# Shaping a minibinder against a resolvase-type recombinase domain

The starting design is a 78-residue helical minibinder. Its target is a resolvase/invertase-type recombinase catalytic domain-containing protein from Nitrospinaceae.

Target sequence: MADPPDIDIERRLEDLHTAANKLNIEVVFSDLSDPEFPAKSGLCKIHGRDIILLDRTLPPAQQIEVLLETLRQFDLETIFLAAWIRDRLERPET

Starting sequence: SMRARVLRVAAVPFQREMNASMARGDKVLDMDKVLDKAKEELSPEESKLLEALVDANAAEFVQTVADLFPEFKDEVNQ

The binder's first helix rests on the target loop around Phe37. Binder Leu29 and Met31 pair backbone to backbone with the target strand at Leu43 and Lys45, the middle helices meet target Ile46 and His47, and the fourth helix covers target Val28, Ile51 and Leu53.

All structures and outcomes here are computed predictions, not measurements. Each variant is built on the best design so far and compared with it. Residues belong to the binder unless marked as the target's.

## 1. What do valine 28 to threonine and glutamate 71 to leucine do?

The modelled interface improves, and both mutations carry forward. In the loop, Thr28 keeps valine's packing on target Leu43 and Lys45, while its hydroxyl allows a hydrogen bond to target Gln73. Position 71 makes no lasting contact before or after, though an indirect effect is possible.

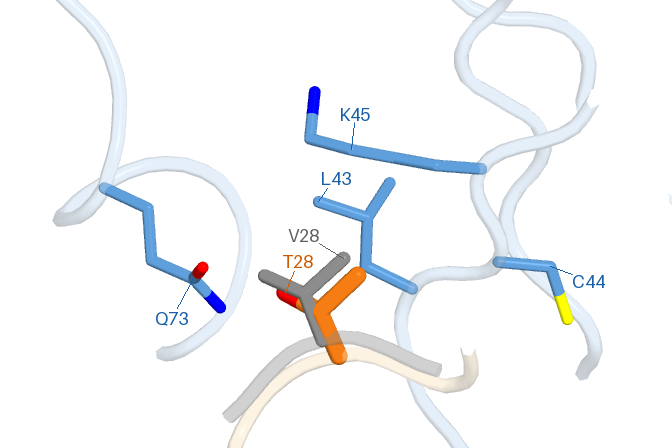
Valine 28 to threonine near target Leu43, Lys45 and Gln73, with the old side chain gray, the new one orange and target residues blue. In every panel, a dashed line is a polar contact in that particular model; only those that persist from model to model count as bonds in the text.

## 2. How do methionine 31 to tyrosine and aspartate 32 to leucine fare?

The calculation strongly disfavors them. In the second helix, Tyr31 packs on target Ile46 and His47 but loses the backbone pairing with target Lys45. Leu32 cannot replace aspartate's hydrogen bonds to target His47. Either loss could be responsible.

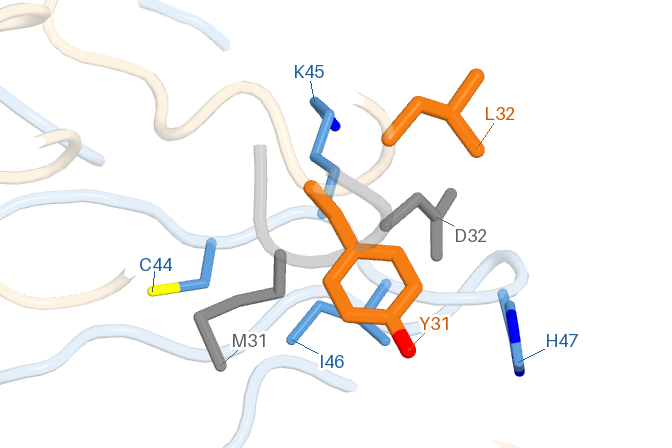
Methionine 31 to tyrosine and aspartate 32 to leucine beside target Lys45, Ile46 and His47.

## 3. What about methionine 18 to threonine with lysine 73 to isoleucine?

The modelled interface deteriorates sharply. The shorter Thr18 hardly reaches target Ala39, where methionine packed. Ile73 still touches target Phe37, but has no charge to sustain the salt bridges with target Asp34 and Glu36.

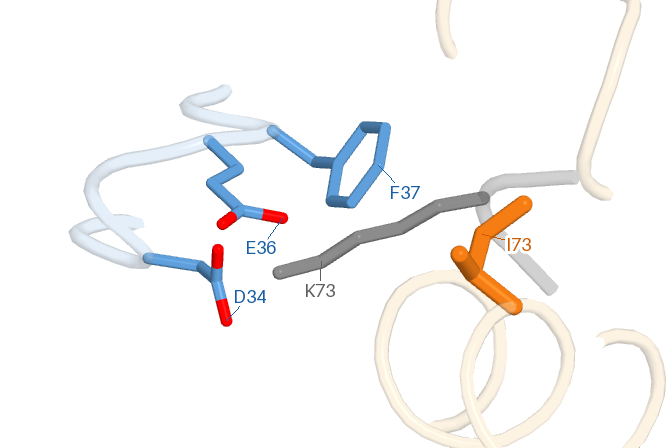
Lysine 73 to isoleucine near target Asp34, Glu36 and Phe37.

## 4. What follows from methionine 22 to histidine and threonine 28 to phenylalanine?

This variant is disfavored. Met22 lies along target Pro38, Ala39 and Lys40, whereas histidine touches only the last, perhaps fitting the loop less well than a flexible chain. Phe28 keeps its packing but drops the hydrogen bond to target Gln73.

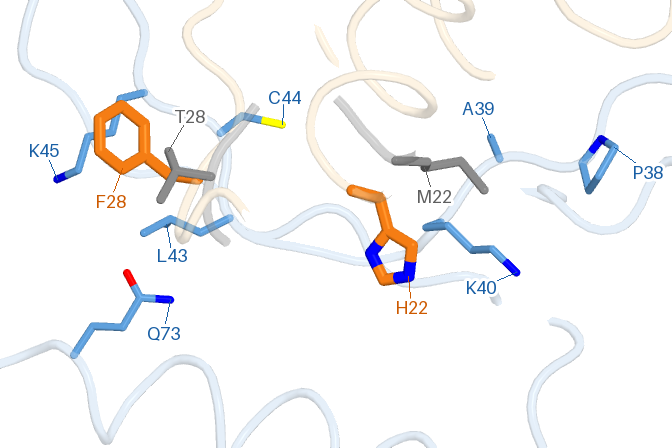
Methionine 22 to histidine and threonine 28 to phenylalanine near target Pro38, Lys40, Leu43 and Gln73.

## 5. How does the interface take valine 54 to lysine and aspartate 67 to glutamate?

It deteriorates markedly in the model. Lys54 puts a charge against hydrophobic target Ile46 and loses valine's packing on target His47, whose side-chain bond to Asp32 also disappears. Glu67 still bonds to target Ser30 and adds a salt bridge to target Arg56, evidently too little to rescue the pair.

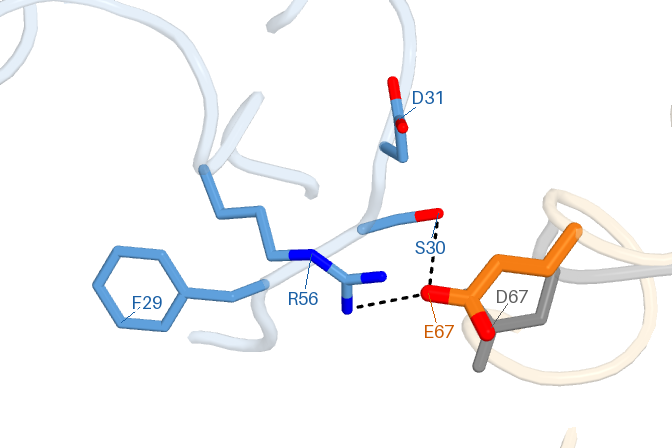
Aspartate 67 to glutamate near target Ser30 and Arg56.

## 6. What happens with valine 62 to isoleucine and glutamine 63 to lysine?

The calculation shows little difference, so neither is kept. The larger Ile62 extends its packing from target Ile51 to target Cys44 and Leu53. Lys63 preserves glutamine's contacts with target Val28 and Phe29, but brings a positive charge near target Arg56.

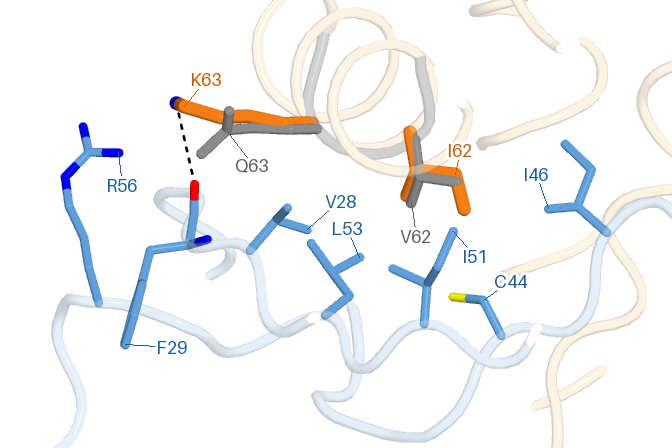
Valine 62 to isoleucine and glutamine 63 to lysine near target Val28, Ile51, Leu53 and Arg56.

## 7. And threonine 28 to valine with valine 62 to isoleucine?

The modelled interface holds about level. Val28 retains target Leu43 but loses target Lys45 and Gln73, while Ile62 again reaches target Cys44. Either the effects cancel or the threonine's hydrogen bond matters little.

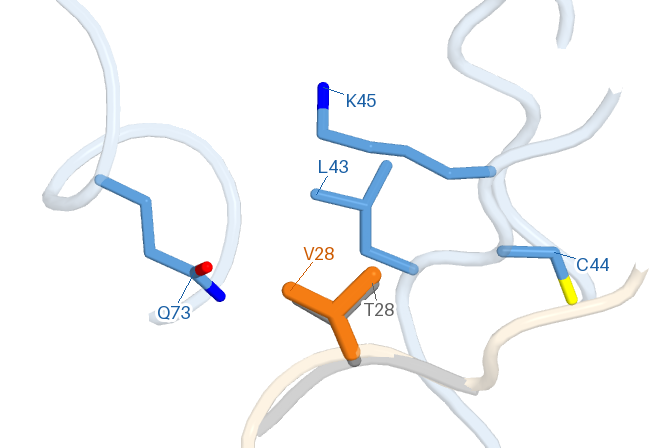
Threonine 28 to valine near target Leu43, Lys45 and Gln73.

## 8. What comes of valine 62 to isoleucine with proline 70 to lysine?

The pair is neither favored nor disfavored. Proline only grazes target Asp34; Lys70 forms a salt bridge with target Asp31 but approaches the like-charged target Arg56. In each variant with Ile62, Val54 loses contact with target His47, which may offset the added packing.

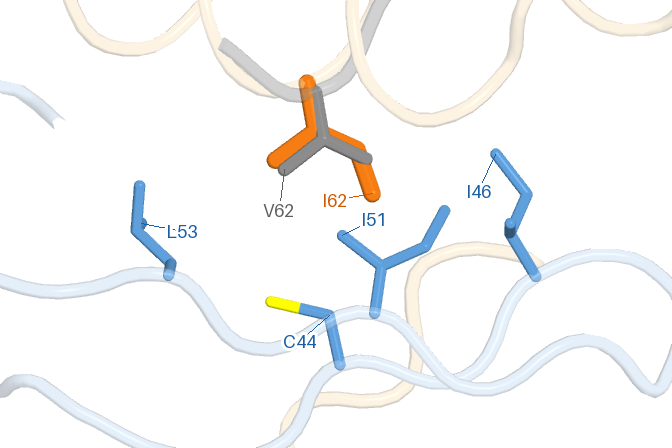
Valine 62 to isoleucine near target Cys44 and Ile51.

## 9. How do aspartate 32 to methionine and proline 70 to asparagine compare?

The calculation disfavors them. Met32 lies against target His47 without aspartate's hydrogen bonds, and Asn70 finds no stable partner. Together with the Leu32 variant, this suggests that position 32 needs a hydrogen-bond acceptor.

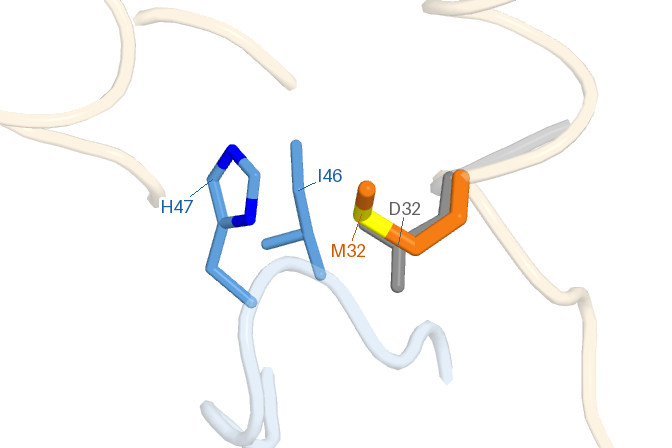
Aspartate 32 to methionine beside target Ile46 and His47.

## 10. What do alanine 58 to serine and phenylalanine 69 to tyrosine bring?

They are favored by the calculation, and both join the best design so far. Each adds a hydroxyl to the fourth helix. Ser58 hydrogen-bonds to target Arg49, which alanine only brushed. Tyr69 keeps the ring on target Phe37, adds packing on target Ala39, and bonds to the backbone of both. Their separate contributions are unknown.

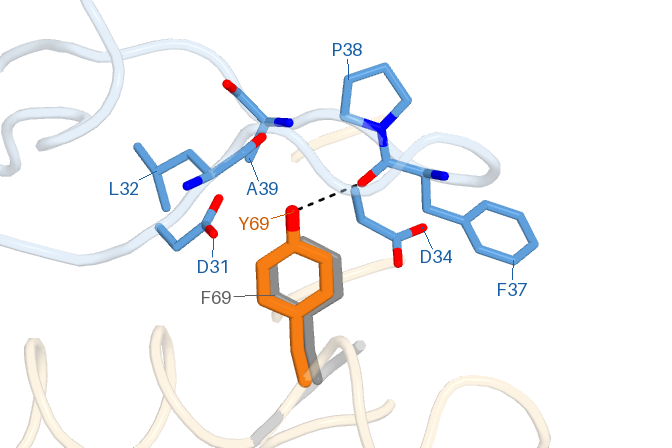
Phenylalanine 69 to tyrosine near target Phe37, Pro38 and Ala39.

## 11. What is the effect of valine 54 to leucine and aspartate 67 to phenylalanine?

The modelled interface deteriorates. Leu54 keeps valine's contacts, although Asp32 and Leu35 each lose a contact with target His47, possibly through crowding. Phe67 has no polar side chain to offer target Ser30, and the hydrogen bonds there vanish.

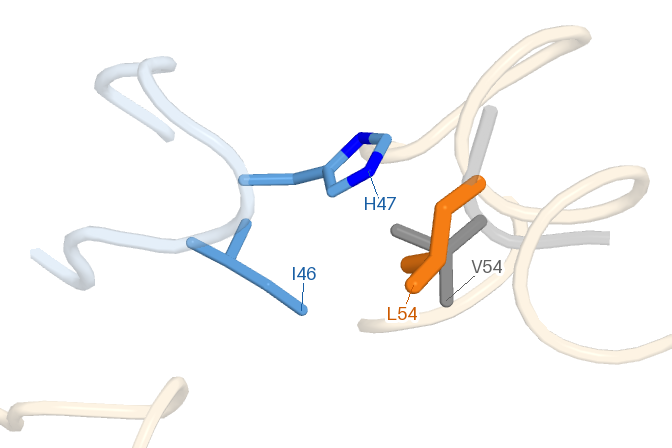
Valine 54 to leucine beside target Ile46 and His47.

## 12. What about glutamate 51 to arginine with aspartate 67 to glutamate?

This combination is disfavored. In the third helix, Arg51 gives up glutamate's hydrogen bond to target His47. The longer Glu67 now only skims target Ser30 and Arg56. Val54 and Ser58 also lose their bonds to target Arg49, suggesting a wider disturbance.

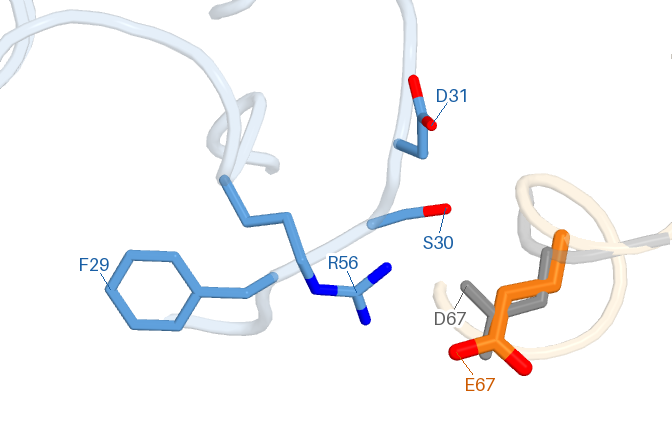
Aspartate 67 to glutamate near target Phe29, Ser30 and Arg56.

## 13. How do leucine 29 to tyrosine and leucine 35 to phenylalanine fare?

A large deterioration appears in the model. Tyr29 maintains the strand pairing and adds a hydrogen bond to the backbone of target Lys40, but Phe35 loses leucine's packing on target Ile46. Phe14 and Met22 shed contacts too, so the rings may be displacing the first helix.

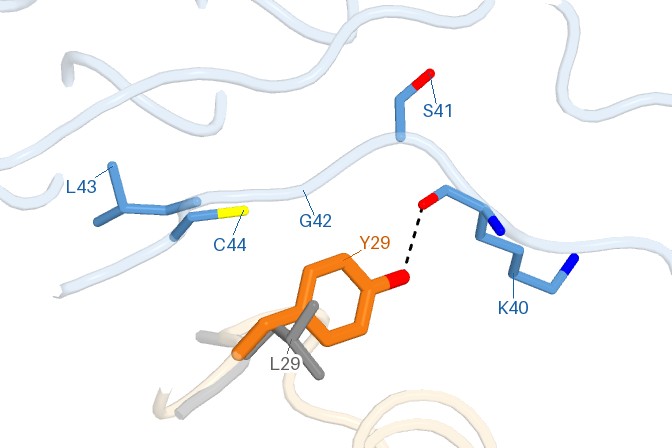
Leucine 29 to tyrosine near target Lys40, Gly42, Leu43 and Cys44.

## 14. What happens with glutamine 63 to tryptophan and lysine 73 to tyrosine?

The variant is heavily disfavored. Bulky Trp63 contacts target Ser30, abandoning glutamine's packing on target Val28 and its bond to the backbone of target Phe29. Tyr73 makes no persistent contact, so, as with Ile73, the salt bridges to the acidic loop are gone.

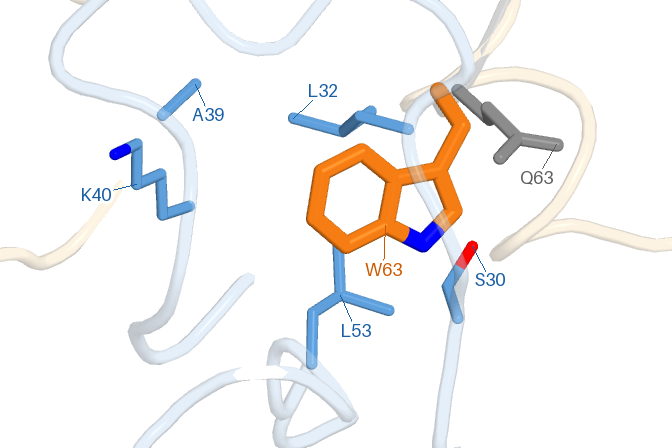
Glutamine 63 to tryptophan near target Ser30, Leu32 and Leu53, with the old binder overlaid on the new pose.

## 15. What do glutamine 15 to valine and threonine 28 to phenylalanine do?

The modelled interface is essentially unchanged, and neither is adopted. Val15 packs on target Phe37 as glutamine does, and Phe28 still covers target Leu43 and Lys45. This tolerance hints that His22 was the costlier mutation in variant 4.

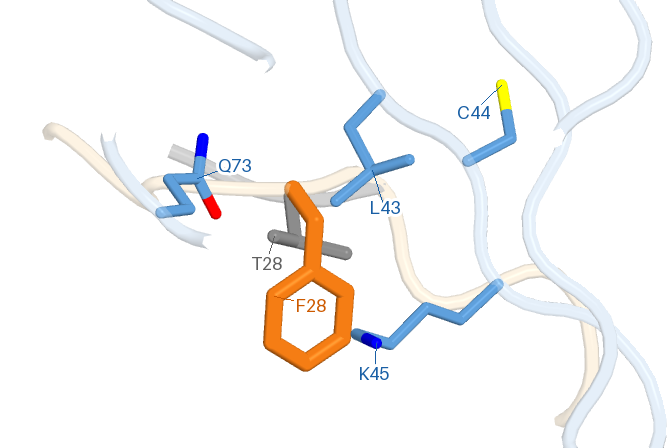
Threonine 28 to phenylalanine near target Leu43, Cys44 and Lys45.

## 16. And lysine 27 to arginine with tyrosine 69 to isoleucine?

The calculation disfavors them by a wide margin. Where lysine made only glancing contact, Arg27 gains a backbone bond to target Leu43 and a salt bridge to target Glu69, but nears positively charged target Lys40. Ile69 keeps only the packing on target Phe37; losing tyrosine's hydrogen bonds is a plausible cost.

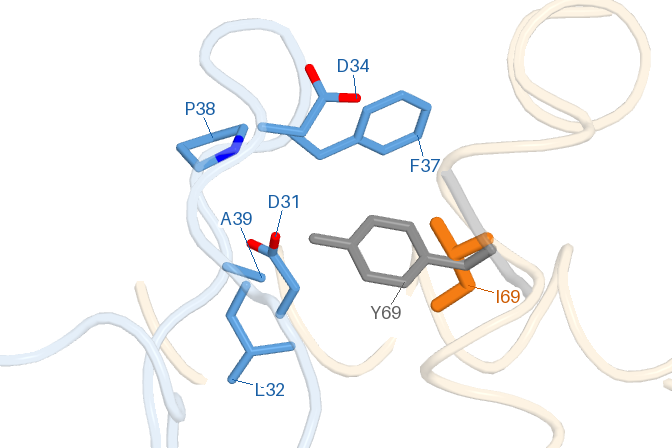
Tyrosine 69 to isoleucine near target Phe37 and Ala39.

## 17. What follows from leucine 29 to alanine and alanine 66 to leucine?

The modelled interface deteriorates greatly. Ala29 keeps leucine's target partners, so its contacts offer no explanation. Leu66 spreads from target Leu53 onto target Ser30 and Leu32, but loses the backbone bond to that serine. Phe14 leaves target Leu53, suggesting that the added bulk rearranges the packing.

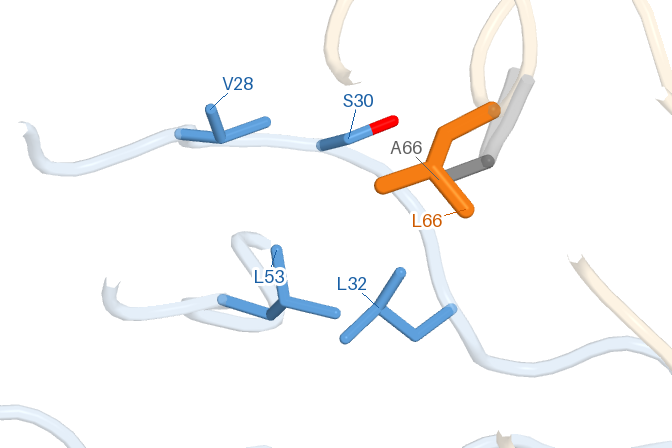
Alanine 66 to leucine near target Ser30, Leu32 and Leu53.

## The resulting design

Variant 10 is the best overall, carrying Thr28, Ser58, Tyr69 and Leu71. The calculation strongly favors it over the start and predicts its interface confidently.

Final sequence: SMRARVLRVAAVPFQREMNASMARGDKTLDMDKVLDKAKEELSPEESKLLEALVDANSAEFVQTVADLYPLFKDEVNQ

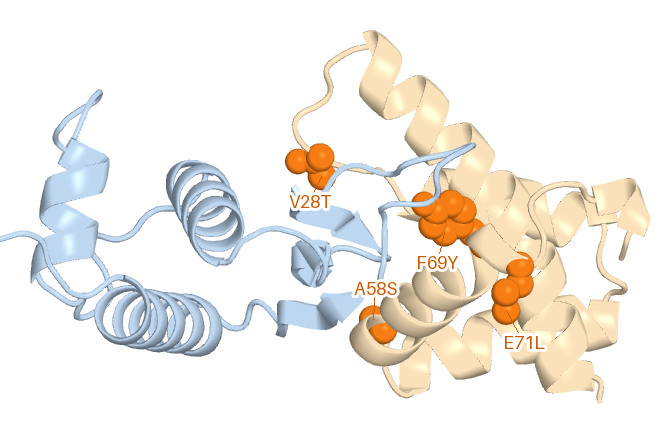
The final complex, with the target pale blue, the binder pale orange and side chains that differ from the start as orange spheres.

## What this target wants

Because mutations come in pairs, preferences at single positions are inferences. The predictions favor backbone pairing from Leu29 and Met31 to target Leu43 and Lys45, with modest hydrophobic side chains at Leu35, Val54 and Val62 covering target Ile46 and Ile51, and a small Ala66 over target Leu53. Flexible Met18 and Met22 suit the target loop at Ala39.

Around that packing, they favor well-placed polar groups: Asp32 and Glu51 for target His47, Ser58 for target Arg49, Asp67 for target Ser30, Tyr69 for the target loop's backbone, and Lys73 for its acidic residues. Positions 15, 28 and 62 appear more forgiving.

The predictions argue against stripping those polar groups, placing charge at position 54, or adding bulk at 35, 63 and 66. Extra salt bridges around the rim bring no computed gain in the variants that form them.